User: The target is a bacterial transcriptional activator domain-containing protein from Chloroflexota bacterium: MDSNDPRADPVVVDLIELAGLWVAAGEWQALGRTLERLDEQLTRRFAADEGFARRFRELNRLASGGGSPEEIRRTYRRAVVG

The starting antibody Fv, with heavy (HC) and light (LC) chains each numbered sequentially, is: VH: QVQLLESGGGLVQPGRSLRLSCAASGFDLSFLSMHWVRQPPGKGLEWVSGSYFNNEFTVYADSVKGRFTISRDSAKNSLHLQMNSLRVEDTALYYCAKYPPSTEEVPGYVPISHIWGQGTMVTVSS VL: AIRMTQSPSSLSASVGDRVTITCRASQSISDYLNWYQQKPGKAPNLLIYASSNLASGVPSRFSGSGSGTDFTLTISSLQPEDFATYYCQQREYYPFTFGGGTKVEIK

Computed backbone of the complex, before any changes:
Amino acid sequence: MDSNDPRADPVVVDLIELAGLWVAAGEWQALGRTLERLDEQLTRRFAADEGFARRFRELNRLASGGGSPEEIRRTYRRAVVG
Amino acid sequence: QVQLLESGGGLVQPGRSLRLSCAASGFDLSFLSMHWVRQPPGKGLEWVSGSYFNNEFTVYADSVKGRFTISRDSAKNSLHLQMNSLRVEDTALYYCAKYPPSTEEVPGYVPISHIWGQGTMVTVSS
Amino acid sequence: AIRMTQSPSSLSASVGDRVTITCRASQSISDYLNWYQQKPGKAPNLLIYASSNLASGVPSRFSGSGSGTDFTLTISSLQPEDFATYYCQQREYYPFTFGGGTKVEIK
Repeated sequence: MDSNDPRADPVVVDLIELAGLWVAAGEWQALGRTLERLDEQLTRRFAADEGFARRFRELNRLASGGGSPEEIRRTYRRAVVG
Repeated sequence: QVQLLESGGGLVQPGRSLRLSCAASGFDLSFLSMHWVRQPPGKGLEWVSGSYFNNEFTVYADSVKGRFTISRDSAKNSLHLQMNSLRVEDTALYYCAKYPPSTEEVPGYVPISHIWGQGTMVTVSS
Repeated sequence: AIRMTQSPSSLSASVGDRVTITCRASQSISDYLNWYQQKPGKAPNLLIYASSNLASGVPSRFSGSGSGTDFTLTISSLQPEDFATYYCQQREYYPFTFGGGTKVEIK
């Protein structure tokens, strides 16, 4: 198992999954808080995997900036898959 | 009416294969972490395998690594466990499960935060 | 793999008793520890997640505490329906290991 892969970290995985639960529930403020915590974990623990972290930052901007639920859901899926 | 339903268990001889299925209803499992956990009769629980990000990342217990393969069928909304080279010690009730995120808050009102199936029995004997 | 040592392996108690079950991890797992209840013939049922958070629908007589390596599940006033086996599980590192279980018998 590659210890530098963020997806191999159960804490990172749990935050990504929690974000998905907030997206499904339409809880945009909770989503924003979860994405900030995720960014802290990724930045501190994985030396800024720029591509992976950047996708979740884009999601946060969209959710904060009034993106439609469909846009947010689609952006979440892209962020998770790549 | 959310549910996980396991199937595909049975009695097989050592060295043979079985494929377990776990059908999810009432929710989409695509981006949820999903797990197989087993319990030998009269014994404790043992985590077997995990599937993350629609099967983009998979992880296995050492006891099954190289023999078992976790997978998903998105068209059927199902999780699977291909079990090859079965041994007597693989005899167990096999559950599929979704765990809550291990952060401080899990929204109980969100439709699916944690769920276990009822299990499917695998017996490996001569 | 992280070894989870659960104590006691079994106990007998009377209705109304305070029951304490402990779980020790071979290395720090922060607060990434779940507790489950399992009744005969049934799937495990989540009681506590992240060491101290009560799962939805679980009676308030159940509580959890601890962080790092030492964790405790407490049943403040044991009820007849609490006859079961209890398991801890760590969720910090793969593989997600379980404790050996504690069988609680009601006198």

Model: Every structure and binding outcome here is a computed prediction, not a measurement.

User: Does HC L32F/S33T/F53D/T103Y bind more tightly or more loosely than the starting design?

Model: Far more loosely, by prediction. Originally, HC Leu32 and Ser33 meet target Glu17, HC Thr103 touches target Leu15, and HC Phe53 covers target Arg7, Val13, Ile16 and Val80. The variant cannot be placed reliably, so its contacts offer no explanation. The starting design remains the current lead.

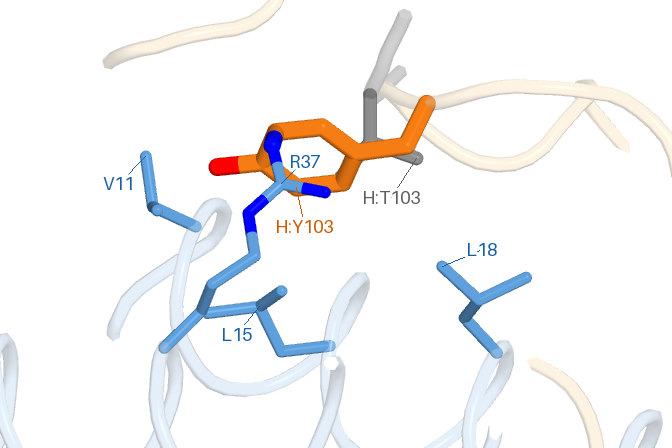
HC T103Y is shown with the old side chain gray, the new one orange, and target Val11, Leu15, Leu18 and Arg37 blue. Dashes in these pictures mark polar contacts in a single prediction; the discussion ignores those that don't recur across predictions.

User: Does HC Y52L/F57Q/V59M with LC Y94L disrupt association?

Model: Yes, predicted association suffers, and the swaps are dropped. HC Phe57 lies against target Met1, Arg7 and Ala8; glutamine keeps only Arg7 and hydrogen-bonds to target Asp5. HC Met59 picks up target Met1 as LC Leu94 loses it, and HC Leu52 adds target Ala8. These gains may not repay the loss of broad aromatic surfaces.

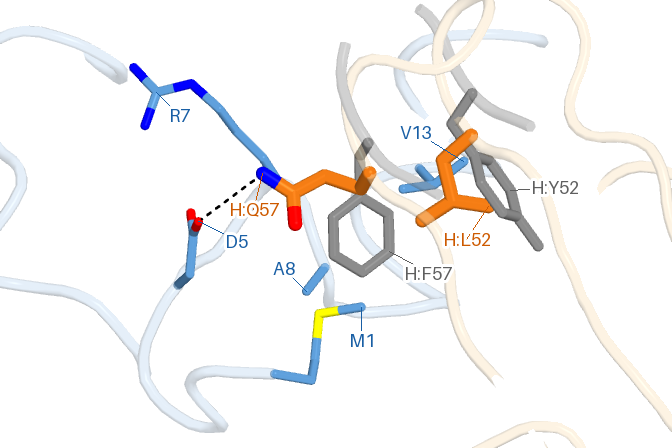
HC F57Q/Y52L is shown with target Met1, Asp5, Arg7, Ala8 and Val13.

User: True or false: HC P101S/T103N with LC Y93D/Y94W weakens binding.

Model: True, modelled binding weakens, so the lead stands. HC Pro101 rests on target Asp14, Leu18 and Leu21, whereas serine reaches only Asp14. HC Asn103 leaves target Leu15, and LC Trp94 trades target Met1 and Pro10 for Ala8. Reduced nonpolar contact is a plausible cause.

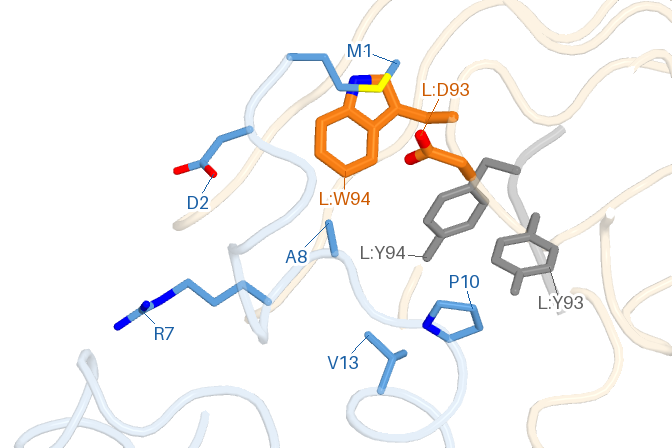
LC Y94W/Y93D is shown with target Met1, Ala8 and Pro10.

User: Is binding tighter or looser with HC P107R/Y109N?

Model: Neither; it is predicted to bind about as well, and the lead stays. HC Arg107 gives up proline's contact with target Trp22, but HC Asn109 settles against that ring, perhaps compensating.

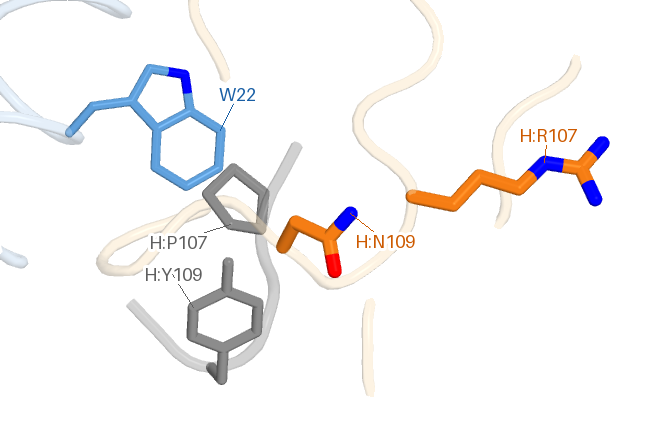
HC Y109N/P107R is shown with target Trp22, the old binder overlaid on the new pose.

User: Does HC T103D disrupt association?

Model: No, computed association is essentially unaffected, and the swap is not kept this round. Aspartate retains target Leu15, adds Leu18 and forms a salt bridge with target Arg37. Meanwhile HC Pro101 loses target Leu21, which may offset the charge pairing.

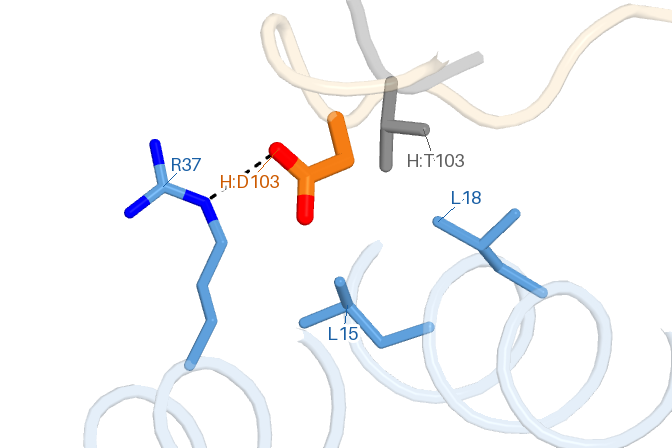
HC T103D is shown with target Leu15, Leu18 and Arg37.

User: True or false: HC S102N makes a weaker binder.

Model: False, it is predicted to be stronger and becomes the current lead. Asparagine keeps the backbone hydrogen bond to target Asp14 but loses serine's side-chain bond, and HC Thr103 comes away from target Leu15. These contacts do not explain the gain.

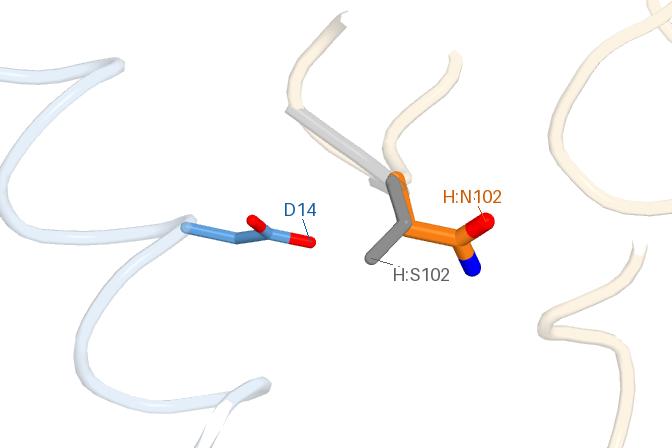
HC S102N is shown with target Asp14.

User: Does LC Y93R bind more tightly or more loosely than the current lead?

Model: Neither; expected binding is similar, so the lead holds. Tyrosine has no lasting target contact here, and arginine only grazes target Pro10, suggesting a peripheral position.

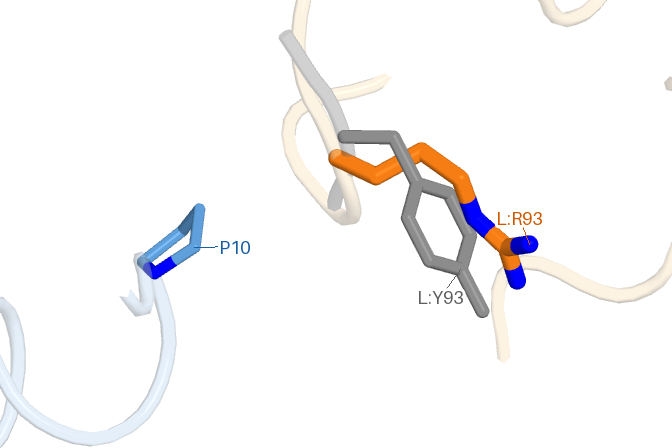
LC Y93R is shown with target Pro10.

User: Does HC F31W disrupt association?

Model: No, modelled association hardly changes, and phenylalanine stays. Both rings lie against target Arg77, Val80 and Val81, so the patch seems to accept a larger aromatic without rewarding it. Nearby, HC Leu32 loses touch with target Glu17.

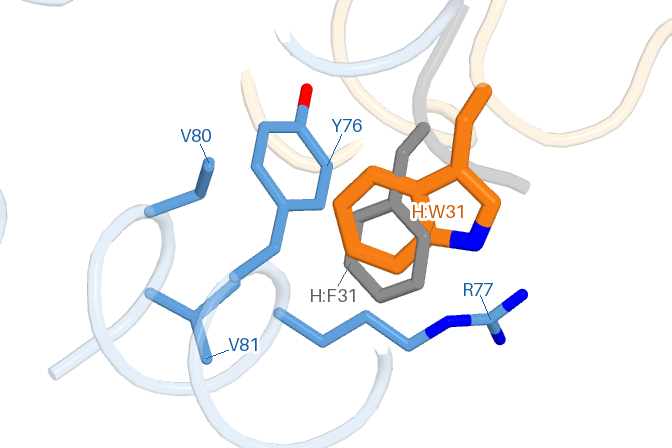
HC F31W is shown with target Tyr76, Arg77, Val80 and Val81.

User: True or false: HC L32F/K98S weakens binding.

Model: True, predicted binding becomes far weaker, and both swaps are discarded. HC Ser98 cannot replace lysine's salt bridge to target Glu17, and HC Phe32 meets target Leu21 instead of Glu17. HC Phe31 also leaves target Arg77, Val80 and Val81 for Ala24. The lost charge pair is a likely contributor, though this round does not isolate it.

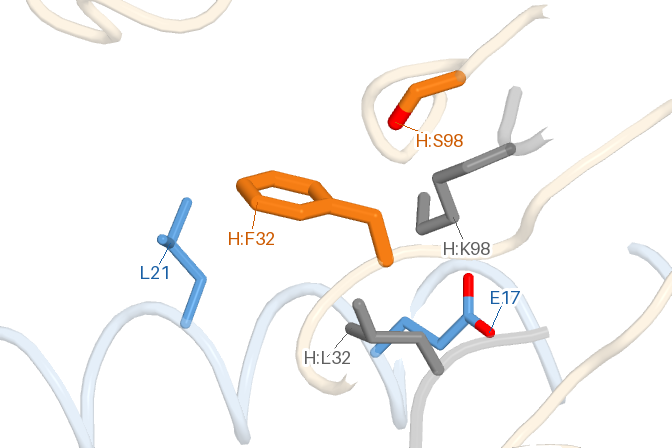
HC L32F/K98S is shown with target Glu17 and Leu21.

User: Is HC F31D/F53P/E56G/V106I a tighter or looser binder?

Model: Neither; it is computed to bind about as well, leaving the lead in place. Yet HC positions 31, 53 and 56 all lose their steady contacts, including those with target Ile16, Val80 and Val81, while HC Ile106 merely brushes target Trp22. The contacts do not explain this tolerance.

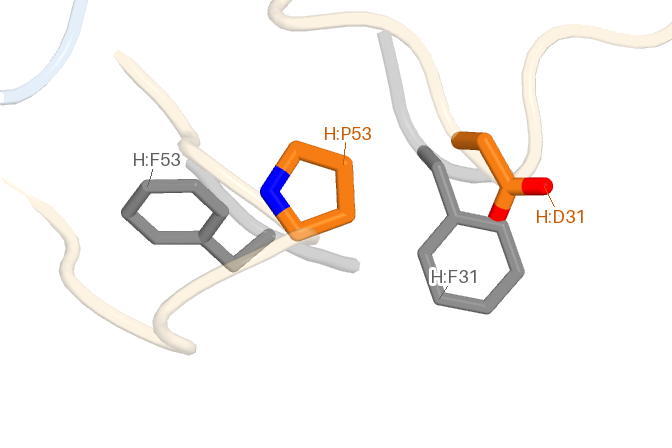
HC F53P/F31D is shown with the old binder overlaid on the new pose and no target residue near enough to draw.

User: Does HC F31S/V106G disrupt association?

Model: Yes, association is predicted to weaken, so neither swap stays. HC Ser31 leaves the patch around target Val80 and only skims Val11, while HC Gly106 loses valine's faint contact with target Leu18 and Trp22. The pose also shifts. Since the previous round tolerates losing HC Phe31, that shift or glycine's flexibility may matter more than the missing ring.

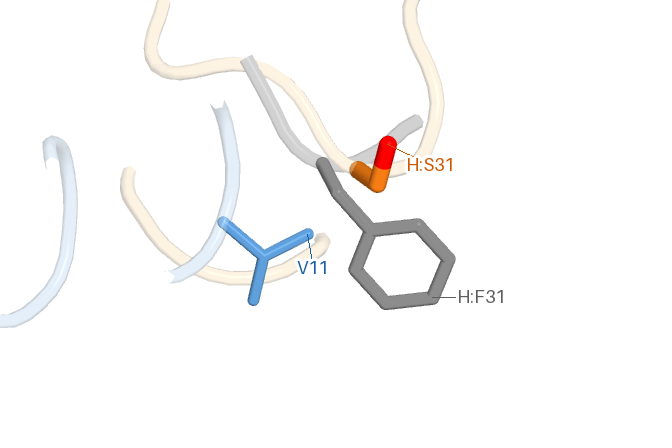
HC F31S is shown with target Val11, the old binder overlaid on the new pose.

User: True or false: HC E56I makes a weaker binder.

Model: False; its computed binding barely shifts, and the lead is unchanged. Glutamate and isoleucine both lean on target Val81, so this contact appears to need no charge.

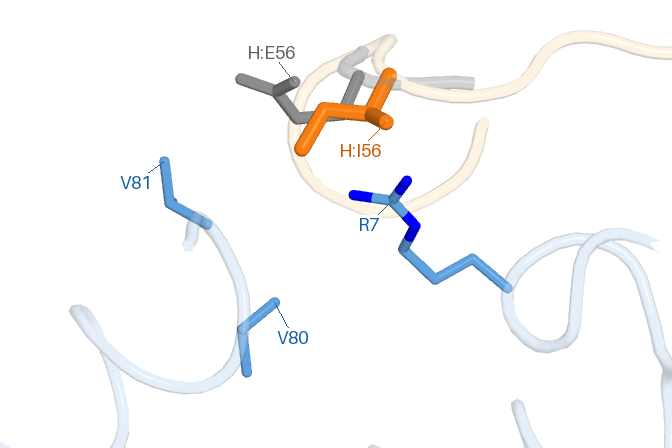
HC E56I is shown with target Arg7, Val80 and Val81.

User: Does HC T58H/Y109N tighten or loosen binding?

Model: Neither, according to the prediction, so the lead carries on. HC position 58 loses a faint contact with target Met1, and HC position 109 just grazes target Ala25 with either side chain. There seems little to lose at these edges.

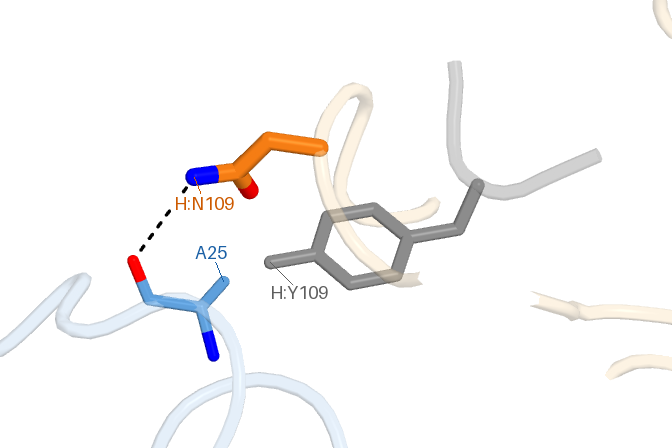
HC Y109N is shown with target Ala25, the old binder overlaid on the new pose.

User: Does HC S33V/N102Q disrupt association?

Model: Yes, modelled association is impaired, and the pair is dropped. HC Val33 keeps the backbone hydrogen bond to target Glu17 but lacks serine's bonding hydroxyl. HC Gln102 bonds to target Asp14 through its side chain instead of its backbone. Either change could hurt at these acidic residues, despite new packing by HC Val106 on target Leu21 and Trp22.

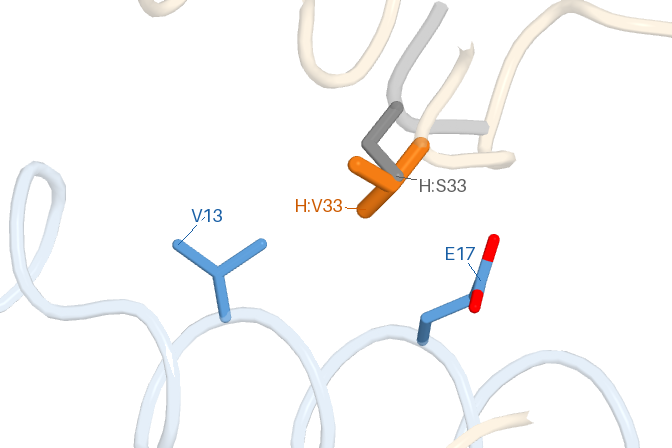
HC S33V is shown with target Val13 and Glu17.

User: True or false: HC N54V/T103D with LC E92Y/Y93R weakens binding.

Model: False, predicted binding strengthens, making this the current lead. HC Asp103 turns threonine's hydrogen bond with target Arg37 into a salt bridge. LC Tyr92 lies against target Val11, whereas glutamate only skims Pro10. HC Val54 gains a light touch on target Val81, while LC Arg93 sits near target Arg45, a possible repulsion. HC T103D and LC Y93R each change little alone in earlier rounds, so the tyrosine packing or the combination may be responsible.

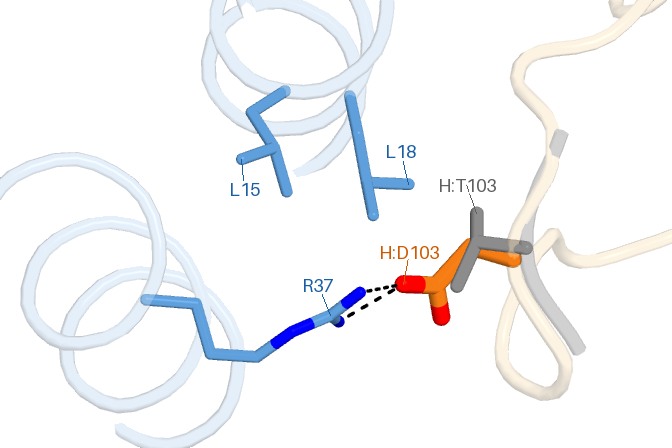
HC T103D is shown with target Leu15, Leu18 and Arg37.

User: Does LC F96Y bind more tightly or more loosely?

Model: Far more loosely in the prediction, so phenylalanine stays. It sits against target Pro10, which tyrosine scarcely reaches. LC Tyr92 also loses target Val11, LC Tyr94 its hydrogen bond to the target's Ala8 backbone, and HC Phe31 its contact with target Val81. The added hydroxyl probably fits this nonpolar spot poorly and unsettles the wider interface.

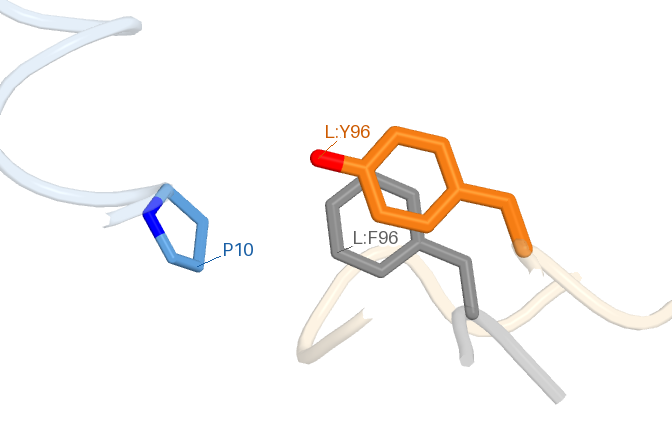
LC F96Y is shown with target Pro10.

User: Does HC Y52T with LC R91K disrupt association?

Model: No, predicted association is promoted, and both swaps join the lead. HC Thr52 still touches target Val13, and LC Lys91 preserves the salt bridge to target Asp14. HC Val54 now reaches target Arg7 and Ile16, and HC Phe53 meets target Glu17, although HC Phe57 loses Arg7 and LC Tyr94 loses its bond to target Ala8. The smaller threonine may let its loop settle closer, but neither swap is tested alone.

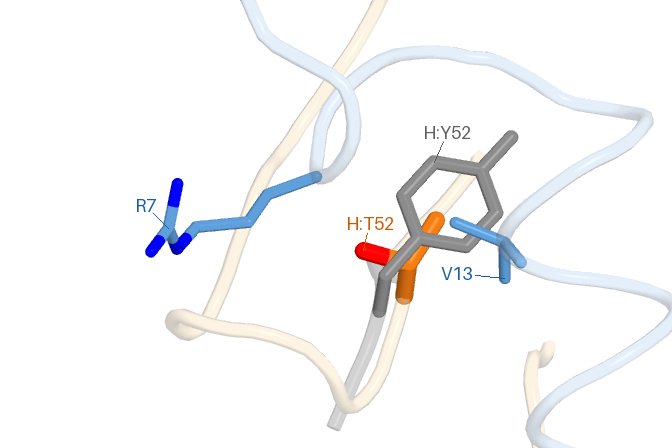
HC Y52T is shown with target Arg7 and Val13.

User: Which design is best overall?

Model: The one carrying HC Y52T/N54V/S102N/T103D and LC R91K/E92Y/Y93R. It is predicted to bind far better than the start, with moderate confidence in its modelled interface.

Its sequence is: VH: QVQLLESGGGLVQPGRSLRLSCAASGFDLSFLSMHWVRQPPGKGLEWVSGSTFVNEFTVYADSVKGRFTISRDSAKNSLHLQMNSLRVEDTALYYCAKYPPNDEEVPGYVPISHIWGQGTMVTVSS VL: AIRMTQSPSSLSASVGDRVTITCRASQSISDYLNWYQQKPGKAPNLLIYASSNLASGVPSRFSGSGSGTDFTLTISSLQPEDFATYYCQQKYRYPFTFGGGTKVEIK

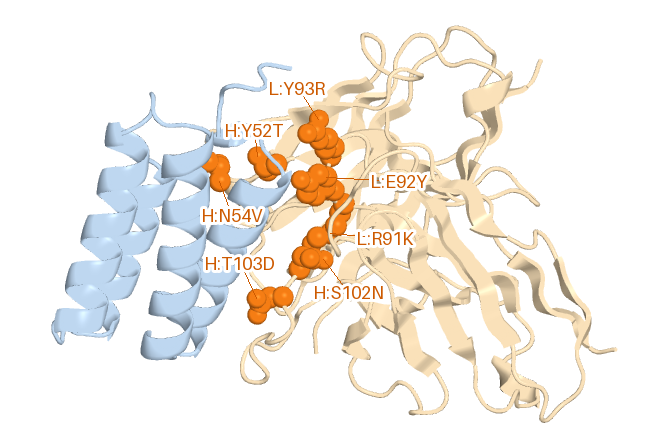
The final complex is shown with the target pale blue, the binder pale orange, and side chains that differ from the start as orange spheres.

User: What does this target want from a binder?

Model: The predictions favor positive charges and hydrogen bonds at the target's acidic helix face. HC Lys98 and Ser33 engage target Glu17, while LC Lys91 and the backbone of HC Asn102 engage target Asp14. Asparagine in place of that serine is the only swap that improves predicted binding alone. Acidic HC Asp103 and Glu105 complement target Arg37 and Arg33, though adding a salt bridge is no guarantee of a gain.

Around these, they favor nonpolar packing: LC Phe96 and Tyr94 on target Pro10, LC Tyr92 on target Val11, HC Pro101 on target Leu18 and Leu21, and compact HC Thr52 and Val54 near target Val13. HC Phe31 and Phe53 cover target Val80 but are dispensable in one combination, and HC positions 56, 58, 107 and 109 and LC position 93 can vary with little effect.

Above all, the predictions argue against tyrosine at LC position 96. Less certainly, because those swaps come in groups, they argue against removing HC Pro101 or the side chains that bond to target Glu17.